# Mutating a minibinder against a Bacteroidales pyrophosphokinase

The target is 2-amino-4-hydroxy-6-hydroxymethyldihydropteridine pyrophosphokinase from Bacteroidales, or possibly one domain of it: MATAYINLGSNIGDRRSTIERAVAAIEADLGVSARRSQWVESEPWGFDSPNRFVNLGIAVDTDLEPIELLRRLQAVEKSIDPSSHRDAEGRYIDRVIDIDLIAVDHLVVDTPELTLPHPRMKERPFVMGPLLELCPDWL

The starting binder has 65 residues: SMTVSEKVAEIRRIVDGSPPEEWIDLIWLLFAYFLKQIRDPDDRQDLTDMVFELHGEFMRRLEAQ

Computed backbone of the complex, before any changes:
Amino acid sequence: MATAYINLGSNIGDRRSTIERAVAAIEADLGVSARRSQWVESEPWGFDSPNRFVNLGIAVDTDLEPIELLRRLQAVEKSIDPSSHRDAEGRYIDRVIDIDLIAVDHLVVDTPELTLPHPRMKERPFVMGPLLELCPDWL
Amino acid sequence: SMTVSEKVAEIRRIVDGSPPEEWIDLIWLLFAYFLKQIRDPDDRQDLTDMVFELHGEFMRRLEAQ
Repeated sequence: MATAYINLGSNIGDRRSTIERAVAAIEADLGVSARRSQWVESEPWGFDSPNRFVNLGIAVDTDLEPIELLRRLQAVEKSIDPSSHRDAEGRYIDRVIDIDLIAVDHLVVDTPELTLPHPRMKERPFVMGPLLELCPDWL
Repeated sequence: SMTVSEKVAEIRRIVDGSPPEEWIDLIWLLFAYFLKQIRDPDDRQDLTDMVFELHGEFMRRLEAQ
């Protein structure tokens, strides 16, 4: 049994409702209750968009191996947004939903498919804020 | 007991002796430490806003190097 920390983000449509649907789907798929951070709203980082992001961190207790957990999270993400990116050049654009696995306790994983803890988490306040709210002792 | 001036000088010495990536770690460790002490939701939000602003300032300085 380990605690997994997950970050969910959205910057288009009914952002909070979409994230709530994702959280409910994760809870149903894993058979768990998630602890939640407060909502974080921020301006887009690293690309141009008039749409602000909303992020939420959650913590879930699970016995799944980290790679299997990642696959379950990816399946939930796809179930909510089954289409790929919309149009234009295939460039990074607004996202209906983003689900990122941040950490599973303090496990270190370094494979082509999964890096834990998330390699850029400390550079992302919308990730670190929720994580430290859910687990102040994580560091 | 140390005066406020003496405490500031000690903190400055620690920061000056640290590489920039450790500054980011220090920001998050301090955030976590204070978050454990604060119960009021508005005060927790104020801390969060302050730390996010400080983090942004340090990231801009790192990019300028």

The target site combines helical residues from Lys122 to Glu133, the strand residue Val40, and loop residues including Gln38, Pro136, Asp137 and Leu139. The binder faces it with helices 2 and 3. Every structure and outcome here is computed, and none has been checked by experiment. Each step mutates the best binder so far, called the baseline, and is compared with it.

## Isoleucine 24 to valine and leucine 35 to phenylalanine

What happens when one helix 2 side chain shrinks and another grows? The pair is predicted to be harmless, but offers no gain and is not kept. The binder's Val24 still touches the target's Lys122, and Phe35 takes over leucine's contact with the target's Glu133.

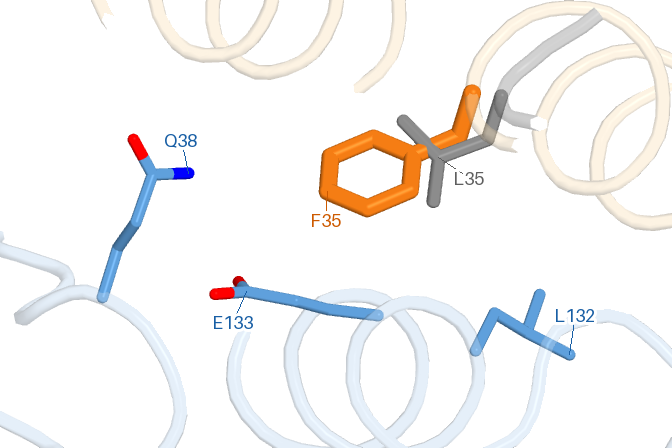
Leucine 35 to phenylalanine near target Gln38, Leu132 and Glu133, with the old side chain gray, the new one orange and target residues blue. Here and below, any dashes link polar atoms that lie close in one sampled model; some don't hold up in repeat predictions, and the text doesn't count them.

## Leucine 26 to isoleucine

How does swapping isomers in helix 2 turn out? Predicted binding is weaker, so leucine stays. The variant has no reliable pose, which contacts cannot explain because Leu26 does not consistently touch the target. Isoleucine branches closer to the backbone and may suit the helix less well.

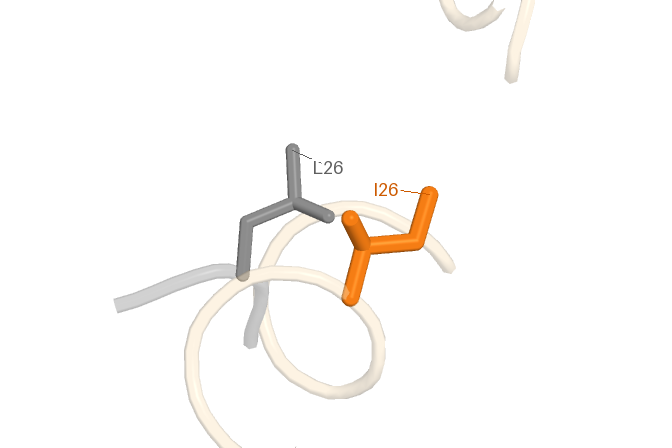
Leucine 26 to isoleucine, overlaid on the earlier pose, with no target residue close enough to draw.

## Lysine 36 to arginine

What comes of trading one positive side chain for another? The calculation disfavors it, and the baseline stands. Lys36 lies against the target's Pro136 and Asp137, forming a salt bridge with the latter. The arginine variant cannot be placed with confidence, suggesting that shape matters at this loop as well as charge.

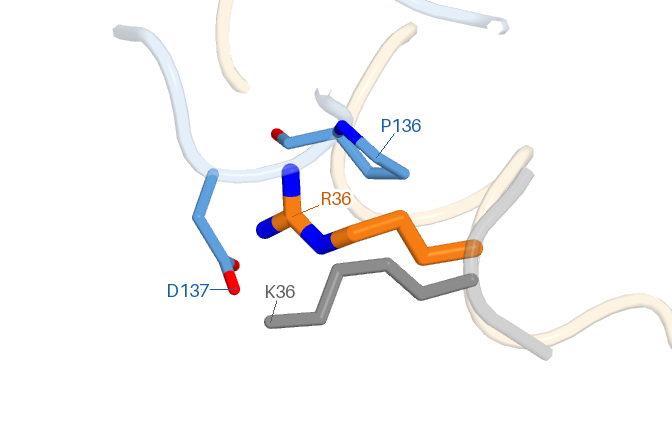
Lysine 36 to arginine, overlaid on the earlier pose beside target Pro136 and Asp137.

## Aspartate 25 to glycine

What follows from removing this helix 2 side chain? The mutation is expected to reduce affinity and is dropped. Asp25 forms a salt bridge with the target's Lys122, whereas the glycine variant finds no dependable pose. Losing the charge pair and making the helix more flexible could both contribute.

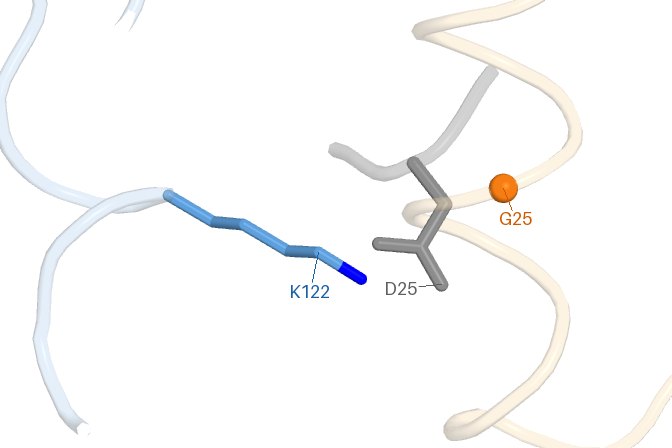
Aspartate 25 to glycine, overlaid on the earlier pose beside target Lys122.

## Glutamine 45 to arginine

How does a positive charge fare here on helix 3? It is predicted to be helpful, and Arg45 joins the baseline. Glutamine and arginine both only graze the target's Gln38, so the contacts leave the gain unexplained.

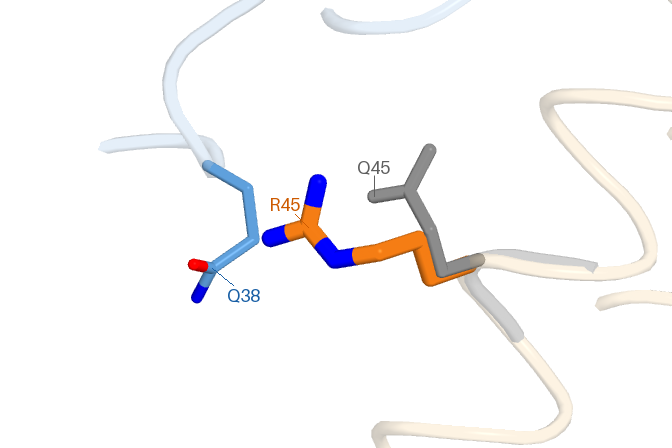
Glutamine 45 to arginine near target Gln38.

## Leucine 35 to phenylalanine

What does this mutation do on its own? Predicted binding is much weaker, and Leu35 remains. Leucine rests against the target's Leu132 and Glu133, while the variant's placement is uncertain. The same ring was tolerated alongside Val24 and Gln45, so its effect may depend on the rest of the binder, for reasons the contacts do not reveal.

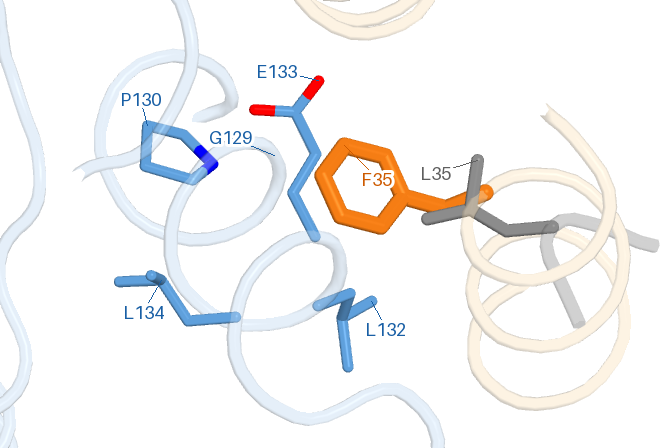
Leucine 35 to phenylalanine, overlaid on the earlier pose near target Gly129, Leu132 and Glu133.

## Leucine 35 to alanine and glutamate 53 to methionine

What results from this pair, one on each interface helix? It is strongly disfavored by the calculation and is discarded. No trustworthy pose emerges. Alanine probably cannot reach the target's Leu132 and Glu133 as leucine does, but Met53 may share the blame, even though the binder's Glu53 has no lasting target contact.

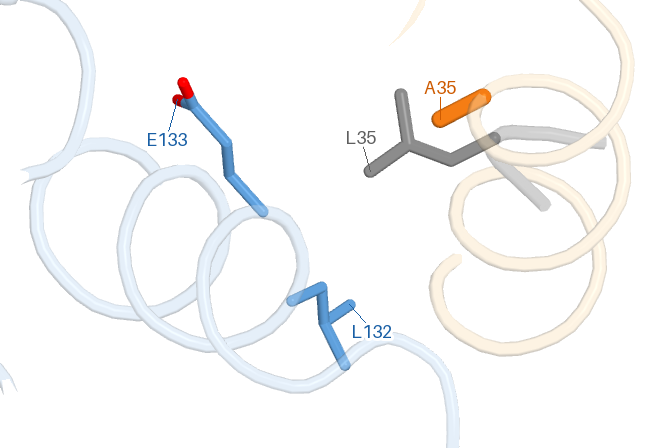
Leucine 35 to alanine near target Leu132 and Glu133.

## Phenylalanine 52 to threonine

How does a small polar residue do at this helix 3 position? It is predicted to be very harmful, so Phe52 stays. The ring covers the target's Pro125 and Gly129, and with threonine the pose becomes unreliable. Glycine has no side chain, so it probably leaves a hollow that takes a large group to fill.

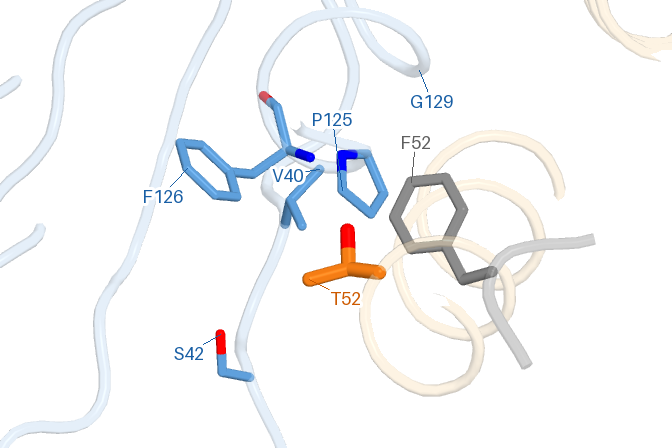
Phenylalanine 52 to threonine, overlaid on the earlier pose near target Val40, Pro125 and Gly129.

## Phenylalanine 52 to alanine

What about a small nonpolar residue there? Alanine is expected to reduce affinity sharply and is rejected. Again no convincing pose replaces the one with the ring against the target's Pro125 and Gly129. Since alanine adds no polar group, the likely problem it shares with threonine is lost bulk.

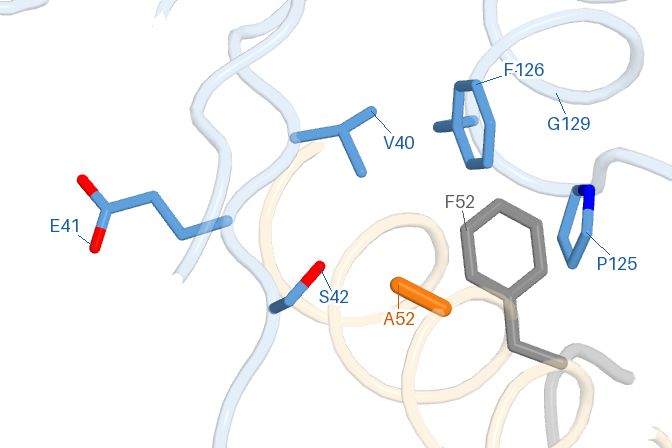
Phenylalanine 52 to alanine, overlaid on the earlier pose near target Val40, Pro125 and Gly129.

## Phenylalanine 31 to tyrosine and methionine 59 to lysine

What is the effect of a hydroxyl on helix 2 plus a charge on helix 3? Predicted binding is much stronger, and both mutations enter the baseline. Tyr31 keeps phenylalanine's contact with the target's Leu132 but not with Gly129. Met59 lay against the target's Glu123, which Lys59 only brushes. A positive charge near that glutamate plausibly helps, but neither mutation can be credited separately.

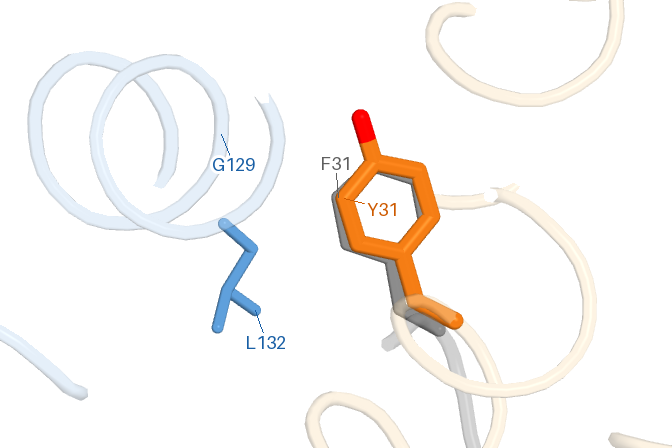
Phenylalanine 31 to tyrosine near target Gly129 and Leu132.

## Tyrosine 31 to leucine and phenylalanine 52 to serine

What happens when both rings are replaced? The calculation heavily disfavors the pair, and neither is kept. In the baseline, Tyr31 meets the target's Leu132, and Phe52 spans its Val40, Pro125 and Gly129. The variant has no credible pose. Given the earlier results at position 52, serine could account for this alone, leaving Leu31's effect unknown.

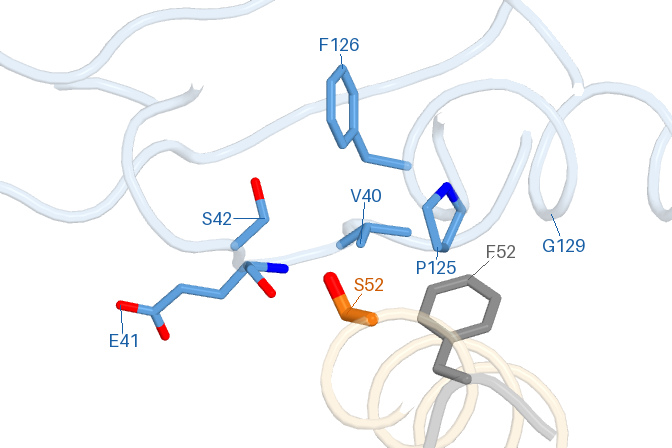
Phenylalanine 52 to serine, overlaid on the earlier pose near target Val40, Pro125 and Gly129.

## Phenylalanine 52 to asparagine

How does a medium-sized amide compare? It is predicted to be very harmful, leaving the baseline unchanged. Asn52 touches the target's Pro125 but loses Val40 and Gly129. The binder shifts, separating its Ala32 from the target's Pro136 and its Leu35 from the target's Glu133. The ring thus seems to help position helix 2 as well.

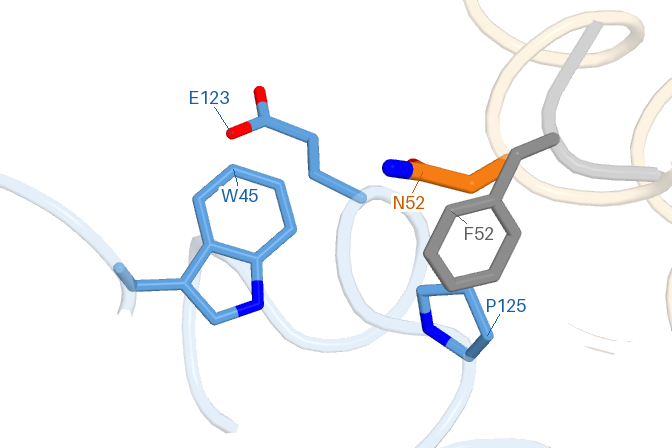
Phenylalanine 52 to asparagine near target Trp45, Glu123 and Pro125, with the old binder overlaid on the new pose.

## Histidine 55 to phenylalanine

What does exchanging one ring for another on helix 3 do? It is expected to enhance affinity, and Phe55 is carried forward. His55 hydrogen-bonds to the backbone of the target's Lys122 and lies against Glu123 and Pro125. Phenylalanine gives up the bond but keeps the other contacts, suggesting that a nonpolar face against the proline is worth more.

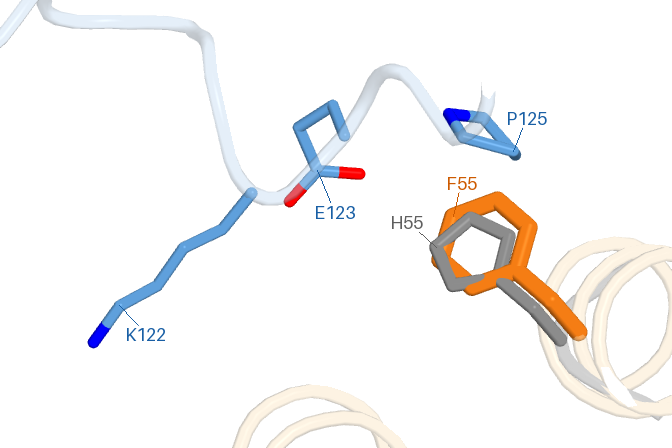
Histidine 55 to phenylalanine near target Lys122, Glu123 and Pro125.

## Arginine 45 to tyrosine and phenylalanine 55 to lysine

What if ring and positive charge trade places along helix 3? Predicted binding is far weaker, so both mutations are dropped. Arg45 only skims the target's Gln38 and Trp39, whereas Tyr45 meets its Glu41, Ser42, Glu43 and Arg52, hydrogen-bonding to Glu43. Lys55 keeps the target's Glu123 but loses Pro125.

The binder also moves. Its Ile24 leaves the target's Lys122, and its Trp28 and Tyr31 leave the target's Leu132. Helix 2 finds other partners, but the new contacts apparently fail to repay the losses. Either mutation could be responsible.

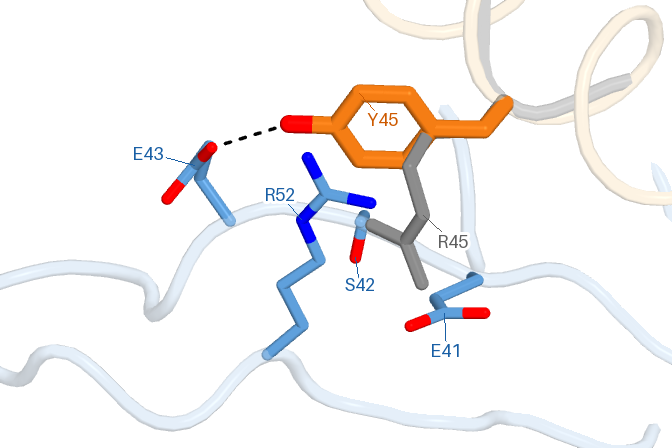
Arginine 45 to tyrosine near target Glu41, Ser42, Glu43 and Arg52, with the old binder overlaid on the new pose.

## Isoleucine 24 to tyrosine and phenylalanine 52 to leucine

How does adding a ring on helix 2 while removing one from helix 3 work out? The pair is predicted to be harmful and is set aside. Tyr24 touches the target's Glu123 instead of Lys122, and Leu52 retains the target's Val40 and Pro125 but misses Gly129. A baseline salt bridge from the binder's Lys59 to the target's Glu123 also disappears. The setback is milder than with other replacements at position 52, perhaps because leucine preserves more nonpolar bulk, though Tyr24 clouds the comparison.

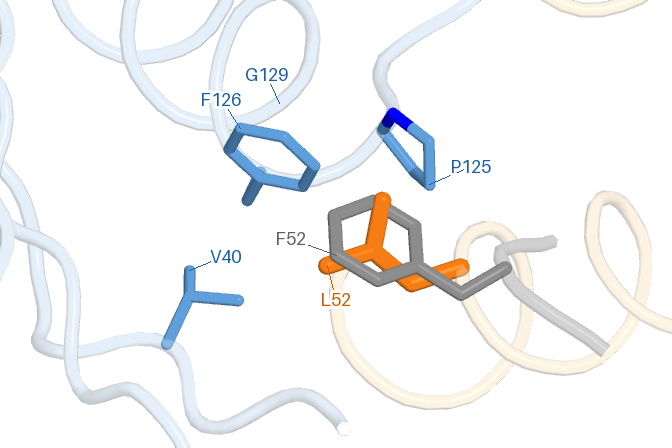
Phenylalanine 52 to leucine near target Val40, Pro125, Phe126 and Gly129.

## Phenylalanine 55 to leucine

What does an aliphatic side chain do in this position? It is expected to reduce affinity greatly, and Phe55 stays. Leu55 keeps the target's Pro125 but loses Glu123. The binder's Ile24 and Trp28 also lose their packing against the target's Lys122, and Lys59 loses its salt bridge. Since histidine and phenylalanine both bridge the target's Glu123 and Pro125, a flat ring seems to matter beyond hydrophobicity.

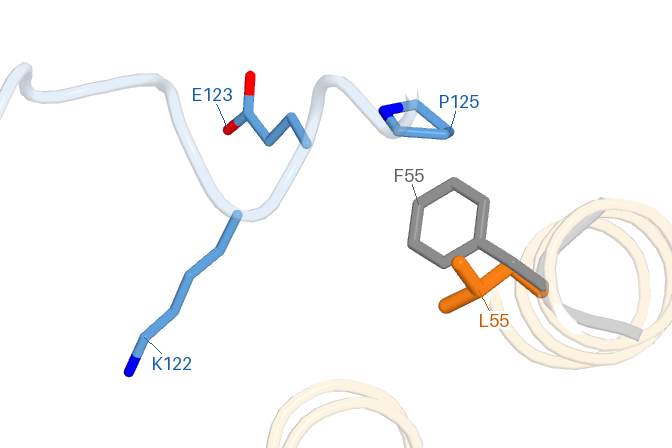
Phenylalanine 55 to leucine near target Lys122, Glu123 and Pro125.

## What this target wants from a binder

The best design carries Tyr31, Arg45, Phe55 and Lys59. Its modelled interface is confident, and its predicted binding is much stronger than at the start.

Its sequence is: SMTVSEKVAEIRRIVDGSPPEEWIDLIWLLYAYFLKQIRDPDDRRDLTDMVFELFGEFKRRLEAQ

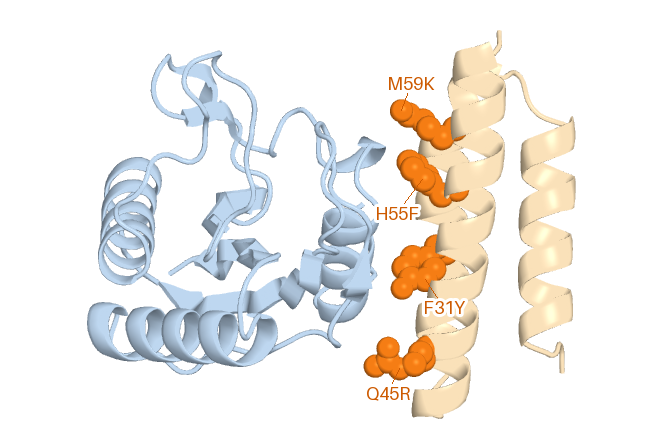
The final complex, with the target pale blue, the binder pale orange and side chains that differ from the start as orange spheres.

The predictions favor aromatic rings on helix 3: Phe52 over the target's Val40, Pro125 and Gly129, and Phe55 against its Glu123 and Pro125. On helix 2, the binder's Trp28, never mutated, hydrogen-bonds to the backbone of the target's Lys122 and contacts that residue, Pro125, Met128 and Leu132. The binder's Ile24, Leu29, Tyr31, Ala32 and Leu35 extend this largely nonpolar face.

Around it, the modelled charges are complementary, with the binder's Asp25, Lys36 and Lys59 pairing with the target's Lys122, Asp137 and Glu123, respectively. Arg45 is also favored, without a clear structural reason.

The calculations argue against smaller or nonaromatic residues at binder positions 52 and 55, glycine at 25, and even the conservative changes to isoleucine at 26 and arginine at 36. Leucine is the safest predicted choice at 35.